# Side-chain replacements in an antibody against ribosomal protein bL12

The target is the large ribosomal subunit protein bL12 of *Pseudomonas aeruginosa*.

Target sequence: MALTNEDIINAVSEMSVMQVVELIKAMEEKFGVTAAAATVAAAGPAAAAAEEQTEFTIVLAEAGDKKVNVIKVVRELTGLGLKEAKAVVDGAPGVVKEGASKEEAEAAKKALEEAGAKVELK

Starting antibody Fv, with heavy (HC) and light (LC) chains each numbered sequentially: VH: QVQLVQSGAEVKKPGASVKVSCKAFGYTFTDNNIHWVRQAPGQGLEWVGWIFDDDGSARYAQKFQGRVTMTRDTSISTAYMELSRLRSDDTAVYYCARQALPRGFYFDSWGQGTMVTVSS VL: DIQMTQSPSSVSASVGDRVTIACQASQYISNKLNWYQQRPGKAPQLLIYKASNLQSGVPSRFSGSGSGTDFTLTINSLQPEDFATYYCQQGSIPPLTFGGGTKLEIK

Computed backbone of the complex, before any changes:
């Protein structure tokens, strides 16, 4: 008697979350694959990928000529009030925001540069 | 003591508009931003948008873009949210919430909520 | 947009128990995770901000931990007044998003 796809689905549906996790691990080992591309990236080109930065600090290097526009972007990125955002912009160079993902940091840099600022990601 | 007091419950027909008010007490109104968050009956919390109470500029979640307008009147320390072209799935409790200072997106004070019911 | 996944969706516990609630972000948010308590028929109230900071007036039996994408709310020595729904919320970038909620029922 052969197992059907339906039999497998029914068996998995009765498993706990932890049992499903263990099944996934066993399947990964048996078939020589990983369920997550990030795990493969960490294993394969891992030396280079392991050095990839995951948290960024957004630094306002220069405010530029259009400080009002830069202030508005700073407020949107940080949730600062007007007084505090103006202080950040007037105090350039300085930190706008810490703990940003790569995607957030790149979007923030783009928005600030479009407003006329010079930005560094560290 | 910080308090946000919202306007009373509203019953509306589909296609109408509603304007909910949120009056602030116990702090300098223009120091903080006001956010609007809604909760459909039996459901979780959904962010609608926010207003900078000092200059009145606002940002909206994409879902509400074109239907919501957030304003404020600094002379009476009151924020407003207007939602137009109402439909039955807009039925929810609408909360105003004060963004904490000096930095960060978290809400340290909430209004009591305004029930908006949209029905034929 | 950052999706927030909260587990469990409900939990039943006795007074005096320790309860943990998990919250996972779909992308890195540093420590920018906040927790709210909502009692039935009431507005949400801030419990924990920036992952681990206890809001003024919140009992010390509440605590938060985590960073990056995985966060936990812990209630030690559960009290009858802790019957509520708990929400996590990411405060990293708009649109601000909430977890689906965890309903805590007291046995």
């Amino acid at each position: 008697m052969a197992l059907t796809n339906e039999d497998i689905i029914n068996a998995v549906s009765e498993m706990s979350v932890m049992q499903v996790v263990e099944l996934i691990k066993a399947m990964e080992e048996k078939f020589g694959v990983t369920a997550a591309a990030a795990t493969v990236a960490a294993a394969g080109p891992a030396a280079a990928a392991a050095e990839e930065q995951t948290e960024f600090t957004i630094v306002l290097a220069e405010a530029g000529d259009k400080k009002v526009n830069v202030i508005k972007v700073v407020r949107e990125l940080t949730g600062l009030g007007l007084k505090e955002a103006k202080a950040v912009v007037d105090g350039a160079p300085g930190v706008v925001k810490e703990g940003a993902s790569k995607e957030e940091a790149e979007a923030a840099k783009k928005a600030l540069e479009e407003a006329g600022a010079k930005v560094e990601l560290k | 003591q910080v308090q946000l007091v919202q306007s009373g419950a509203e019953v509306k027909k589909p296609g109408a508009s509603v304007k909910v008010s949120c009056k602030a007490f116990g702090y300098t109104f223009t120091d903080n931003n006001i956010h609007w968050v809604r909760q459909a009956p039996g459901q979780g919390l959904e962010w609608v948008g926010w207003i900078f109470d000092d200059d009145g500029s606002a940002r909206y979640a994409q879902k509400f873009q074109g239907r919501v307008t957030m304003t404020r009147d600094t002379s009476i320390s009151t924020a407003y949210m207007e939602l137009s072209r109402l439909r039955s799935d807009d039925t929810a409790v609408y909360y105003c919430a004060r963004q904490a200072l000096p930095r960060g997106f978290y809400f340290d004070s909430w209004g009591q909520g305004t029930m908006v019911t949209v029905s034929s | 947009d950052i999706q927030m996944t909260q587990s469990p969706s409900s939990v039943s516990a006795s007074v005096g128990d320790r309860v943990t609630i998990a919250c996972q972000a779909s992308q890195y948010i540093s420590n920018k995770l906040n927790w709210y308590q909502q009692r039935p028929g009431k507005a949400p109230q801030l419990l924990i901000y920036k992952a681990s900071n206890l809001q003024s007036g919140v009992p010390s039996r509440f605590s938060g931990s985590g960073s990056g994408t995985d966060f936990t709310l812990t209630i030690n020595s559960l009290q009858p007044e802790d019957f509520a729904t708990y929400y996590c919320q990411q405060g990293s970038i708009p649109p601000l998003t909430f977890g689906g909620g965890t309903k805590l029922e007291i046995k």

Every structure and binding effect described here is predicted by computation, not measured.

## LC Ile93Ser

LC Ile93, in CDR-L3, rests against Glu104 on a target helix. Replacing it with serine brings a predicted gain, and this candidate becomes the best design so far. The serine hydrogen-bonds to target Glu104, and LC Gln27 gains a hydrogen bond to target Ser101. A small polar side chain probably suits the charged carboxylate better than a hydrocarbon does.

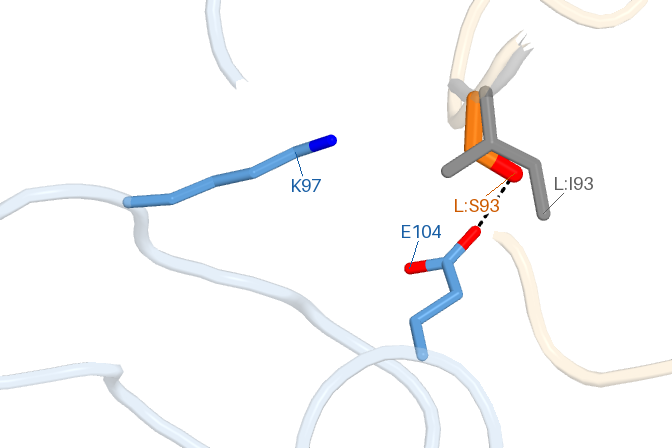
LC Ile93Ser beside target Lys97 and Glu104, with the old side chain gray, the new one orange and target residues blue. Dashes in these pictures mark polar contacts in a single prediction; some don't hold up in repeat predictions, and the text doesn't count them.

## LC Tyr28Trp/Ser30His

In CDR-L1, LC Tyr28 lies against target Thr54, Glu55 and Ser101 and hydrogen-bonds to the glutamate, while LC Ser30 touches target Gly99. The predicted effect of replacing both is probably negative, and the pair is dropped. Both new residues hydrogen-bond to target Glu55, but tryptophan misses target Ser101. The larger side chains may fit these target loops less well, though neither can be singled out.

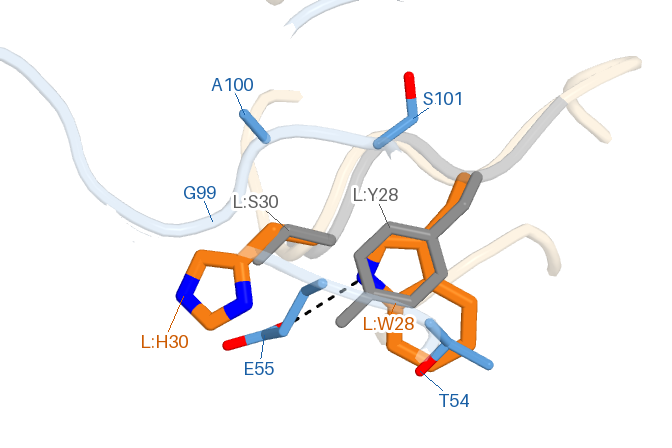
LC Tyr28Trp/Ser30His with target Thr54, Glu55, Gly99 and Ser101.

## HC Phe52Tyr/LC Lys32Gln

HC Phe52, in CDR-H2, contacts target Arg75 and Gly79. LC Lys32, in CDR-L1, hydrogen-bonds to the backbone of target Glu98, near the like charge of target Lys97. This candidate shows a large predicted loss and is discarded.

The tyrosine bonds to target Glu76 but leaves Gly79. The glutamine makes no lasting contact, and neighboring LC Gln27 and Tyr28 lose their hydrogen bonds to the target. A loosened CDR-L1 may outweigh any relief of charge repulsion, although either replacement could be responsible.

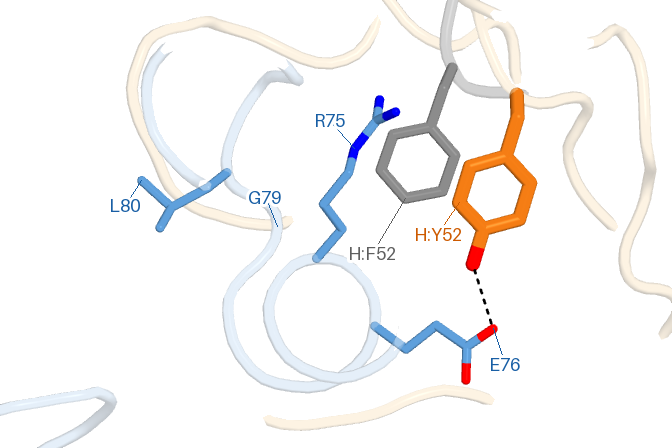
HC Phe52Tyr with target Arg75, Glu76, Gly79 and Leu80.

## HC Arg59Trp/LC Ser30Leu

HC Arg59, in CDR-H2, forms a salt bridge with target Glu76 close to target Lys72, and LC Ser30 touches target Gly99. The prediction is a probable loss, so neither replacement is kept. Tryptophan still meets target Glu76 but cannot pair with its charge. Leucine stays on target Gly99, while LC Tyr28 slips off target Thr54 and Ser101. Either the missing salt bridge or the disturbed tyrosine could be the cause.

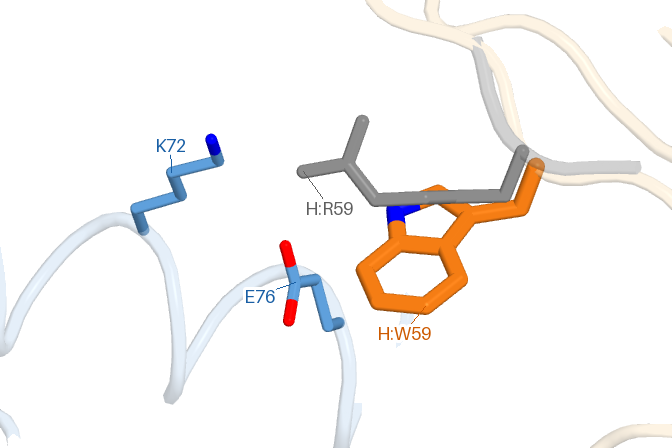
HC Arg59Trp with target Lys72 and Glu76.

## HC Gly104Ser

HC Gly104, in CDR-H3, only grazes target Thr78. With serine here the predicted effect is positive, and the replacement joins LC Ile93Ser in the best design so far.

Serine itself has no stable target contact. However, adjacent HC Arg103 gains a backbone-to-backbone hydrogen bond with target Thr78, while HC Gln99 loses its bond to target Gly79. Serine is less flexible than glycine and may hold the loop in a more suitable shape.

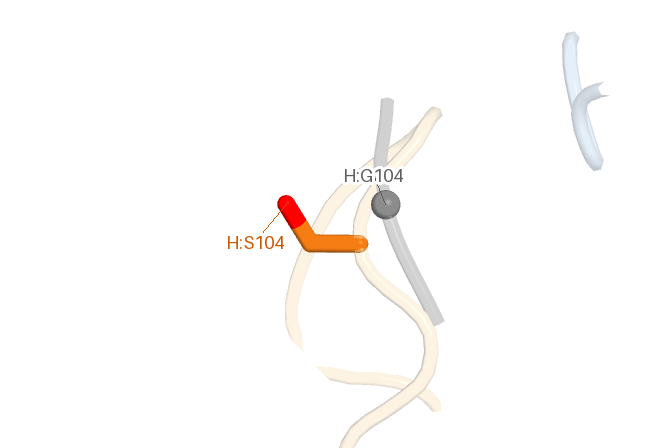
HC Gly104Ser, with no target residue near enough to be drawn.

## HC Leu101Glu

HC Leu101, also in CDR-H3, makes no lasting contact with the target. The predicted effect of glutamate is about neutral, and leucine stays. Glutamate does not engage the target either, which may explain the tolerance. Among several shifts elsewhere, HC Arg59 trades its salt bridge with target Glu76 for a hydrogen bond to that residue's backbone.

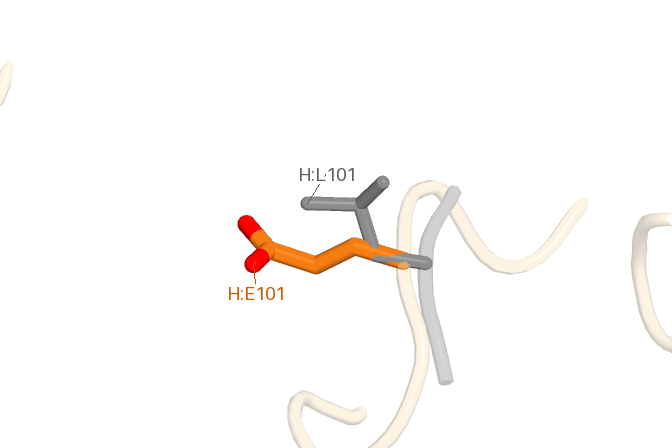
HC Leu101Glu, with no target residue close enough to show.

## LC Ser93Thr

LC Ser93 now rests against target Glu104 without the earlier hydrogen bond. Threonine leaves predicted binding essentially unchanged and is not adopted. It keeps the same contact, while LC Gln27 gains a bond to target Glu103 and HC Trp50 leaves target Glu76. Either small hydroxyl-bearing residue appears to suit this position.

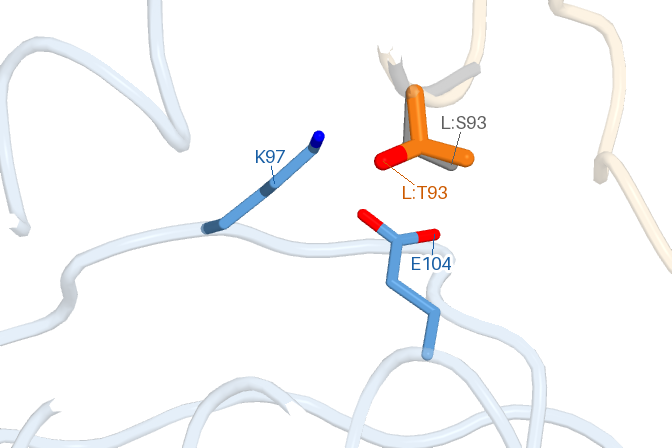
LC Ser93Thr with target Lys97 and Glu104.

## HC Phe105Trp

HC Phe105, in CDR-H3, covers target Thr78 and Gly79, where a helix ends. Tryptophan brings no appreciable predicted change, so phenylalanine remains. The larger ring also reaches target Leu77, but HC Trp50 loses contact with target Glu76 and Gly79. Packing gained in one place may be offset in another.

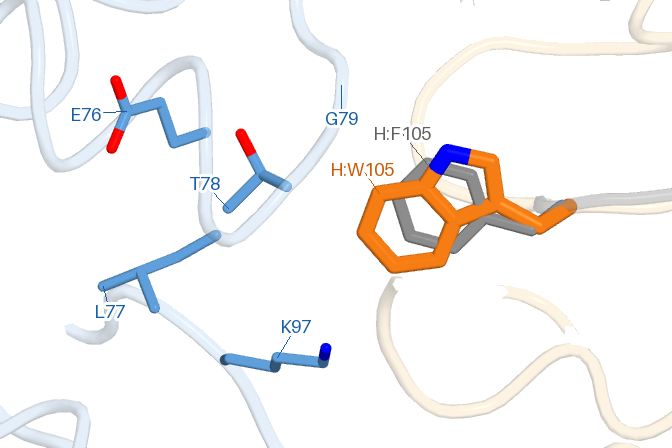
HC Phe105Trp with target Glu76, Leu77, Thr78 and Gly79.

## LC Tyr28His

This candidate changes only LC Tyr28, which spans target Thr54, Glu55 and Ser101. The result is a predicted loss, and tyrosine is retained. Histidine still touches target Thr54 and Glu55, but lacks the hydrogen bond and the contact with target Ser101. LC Ser30 bonds to target Glu55 instead. The smaller ring seems too short to bridge these target loops.

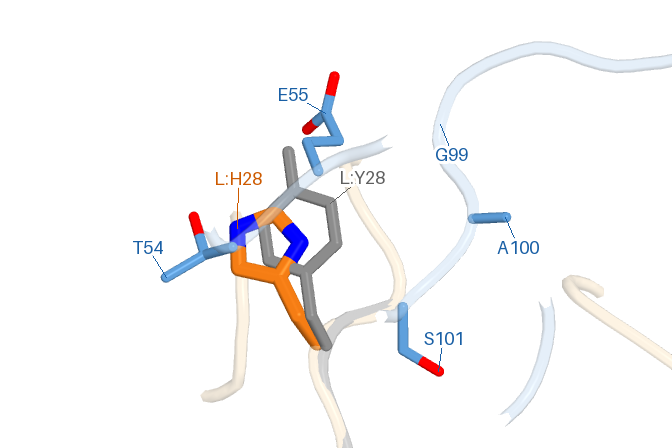
LC Tyr28His with target Thr54, Glu55 and Ser101.

## LC Tyr28Lys

Lysine puts a positive charge in place of the same tyrosine, the hydrogen-bond partner of target Glu55. The predicted effect is strongly negative, and the candidate is set aside.

No salt bridge forms, and lysine holds target Ser101 only through a backbone hydrogen bond. Despite some new contacts elsewhere, LC Gln27 loses its bond to target Ser101 and LC Ser93 leaves target Glu104. The site apparently needs a broad ring more than a complementary charge.

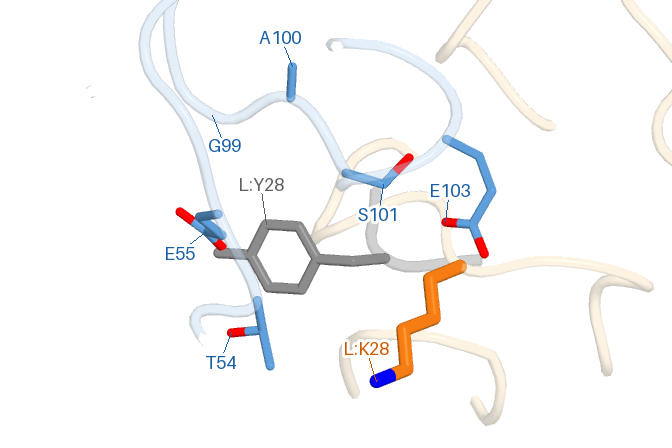
LC Tyr28Lys with target Thr54, Glu55, Ser101 and Glu103.

## HC Asp54Glu

HC Asp54, in CDR-H2, forms a salt bridge with target Arg75 and a hydrogen bond to the backbone of target Leu82. Lengthening it to glutamate gives a predicted loss, so aspartate stays. Both interactions survive, and only the contact of HC Trp50 with target Gly79 disappears. The contacts explain little here, though a longer side chain may cost more to hold in place.

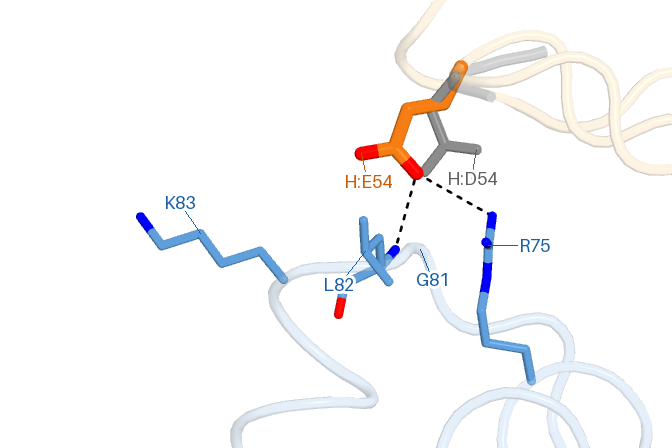
HC Asp54Glu with target Arg75, Gly81, Leu82 and Lys83.

## HC Ser104Gly/LC Ser93Thr

HC Ser104, which has no stable target contact, reverts to glycine, while LC Ser93, against target Glu104, becomes threonine. The predicted effect is negative, and both serines remain.

Threonine hydrogen-bonds to target Glu104 and HC Gln99 regains its bond to target Gly79, but HC Arg103 loses its backbone bond and packing with target Thr78. Since LC Ser93Thr alone is about neutral, the return to glycine is the likely cause.

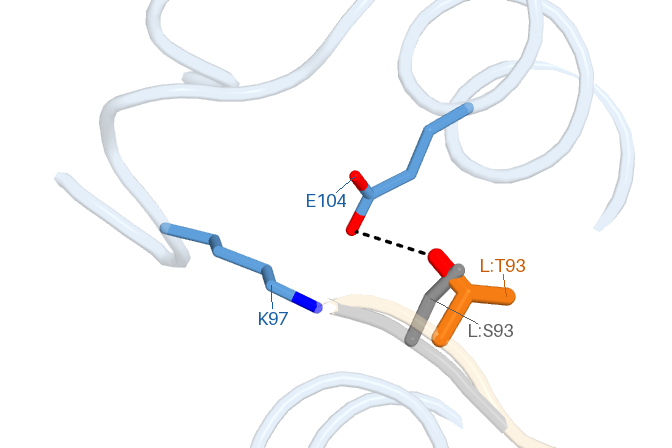
LC Ser93Thr beside target Lys97 and Glu104.

## HC Asn32His/Ser57Tyr

HC Asn32, in CDR-H1, has no persistent target contact, and HC Ser57, in CDR-H2, just brushes target Arg75. Together the replacements yield a predicted gain, and both enter the best design so far.

Tyrosine lies against Lys72 and Glu76 on a target helix and hydrogen-bonds to the glutamate, while HC Phe52 now reaches target Leu80. Histidine makes no lasting contact. Fuller coverage of the helix is a plausible reason, but neither replacement is tested alone, so the gain belongs to the pair.

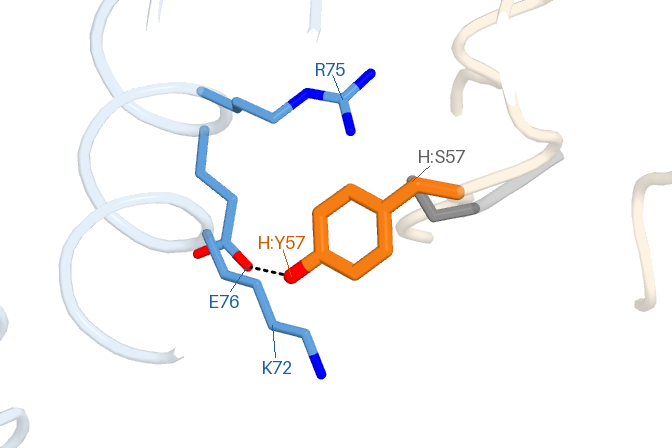
HC Ser57Tyr with target Lys72, Arg75 and Glu76.

## HC Phe52Leu/LC Lys32Arg

HC Phe52 now contacts target Arg75, Gly79 and Leu80, and LC Lys32 bonds to the backbone of target Glu98. Replacing both leads to a predicted loss, and the candidate is dropped.

Leucine touches only target Arg75, and HC Asp54 gives up its salt bridge there for new contacts along target Gly81 to Lys83. The new arginine bonds to the backbones of target Glu98 and Gly99 but sits near positively charged target Lys97. Reduced packing, the lost salt bridge and charge repulsion could each contribute.

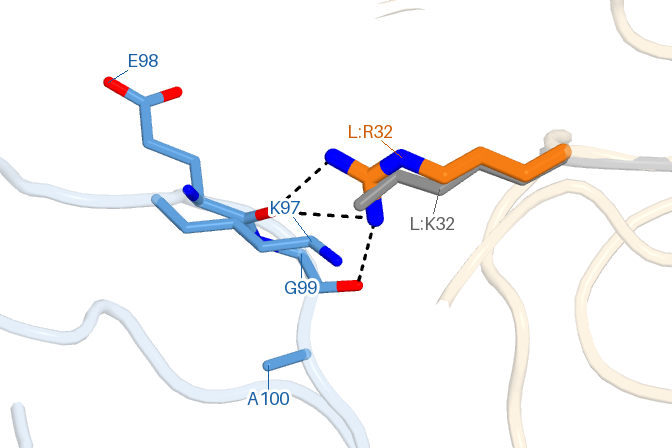
LC Lys32Arg with target Lys97, Glu98, Gly99 and Ala100.

## The final design: HC Asn32His/Ser57Tyr/Gly104Ser with LC Ile93Ser

The best design overall carries these replacements and shows a large predicted gain over the starting antibody.

Final sequence: VH: QVQLVQSGAEVKKPGASVKVSCKAFGYTFTDHNIHWVRQAPGQGLEWVGWIFDDDGYARYAQKFQGRVTMTRDTSISTAYMELSRLRSDDTAVYYCARQALPRSFYFDSWGQGTMVTVSS VL: DIQMTQSPSSVSASVGDRVTIACQASQYISNKLNWYQQRPGKAPQLLIYKASNLQSGVPSRFSGSGSGTDFTLTINSLQPEDFATYYCQQGSSPPLTFGGGTKLEIK

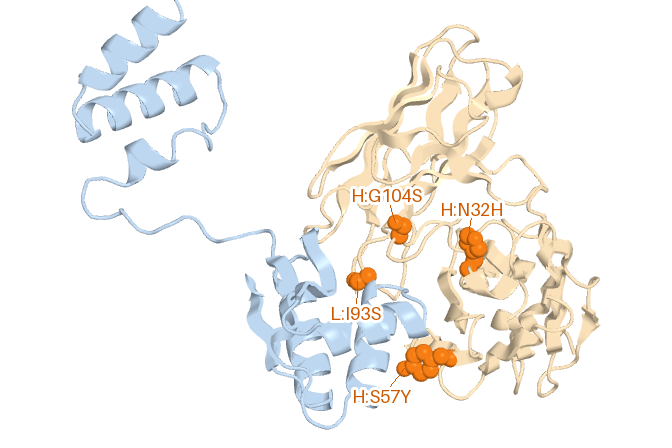
The final complex, with the target pale blue, the antibody pale orange and side chains that differ from the start as orange spheres.

## What the predictions favor against bL12

Around target Lys72 to Leu82, the predictions favor aromatic packing combined with charge pairing. HC Trp50, Phe52, Tyr57 and Phe105 supply the rings, with tryptophan tolerated at HC 105. HC Asp54 and Asp55 pair with target Arg75, and HC Arg59 with target Glu76. Serine is preferred to glycine at HC 104, perhaps because it positions HC Arg103 against target Thr78.

On the light chain, they favor tyrosine at LC 28, bridging target Glu55 and Ser101, and serine or threonine at LC 93, beside target Glu104. LC Gln27, Lys32 and Ser92 add hydrogen bonds.

The predictions argue against histidine or lysine at LC 28 and a longer acid at HC 54. Replacing HC Phe52, HC Arg59 or LC Lys32, or enlarging LC Ser30, also looks unpromising, but that evidence comes only from paired replacements and is less certain for HC 59 and LC 30.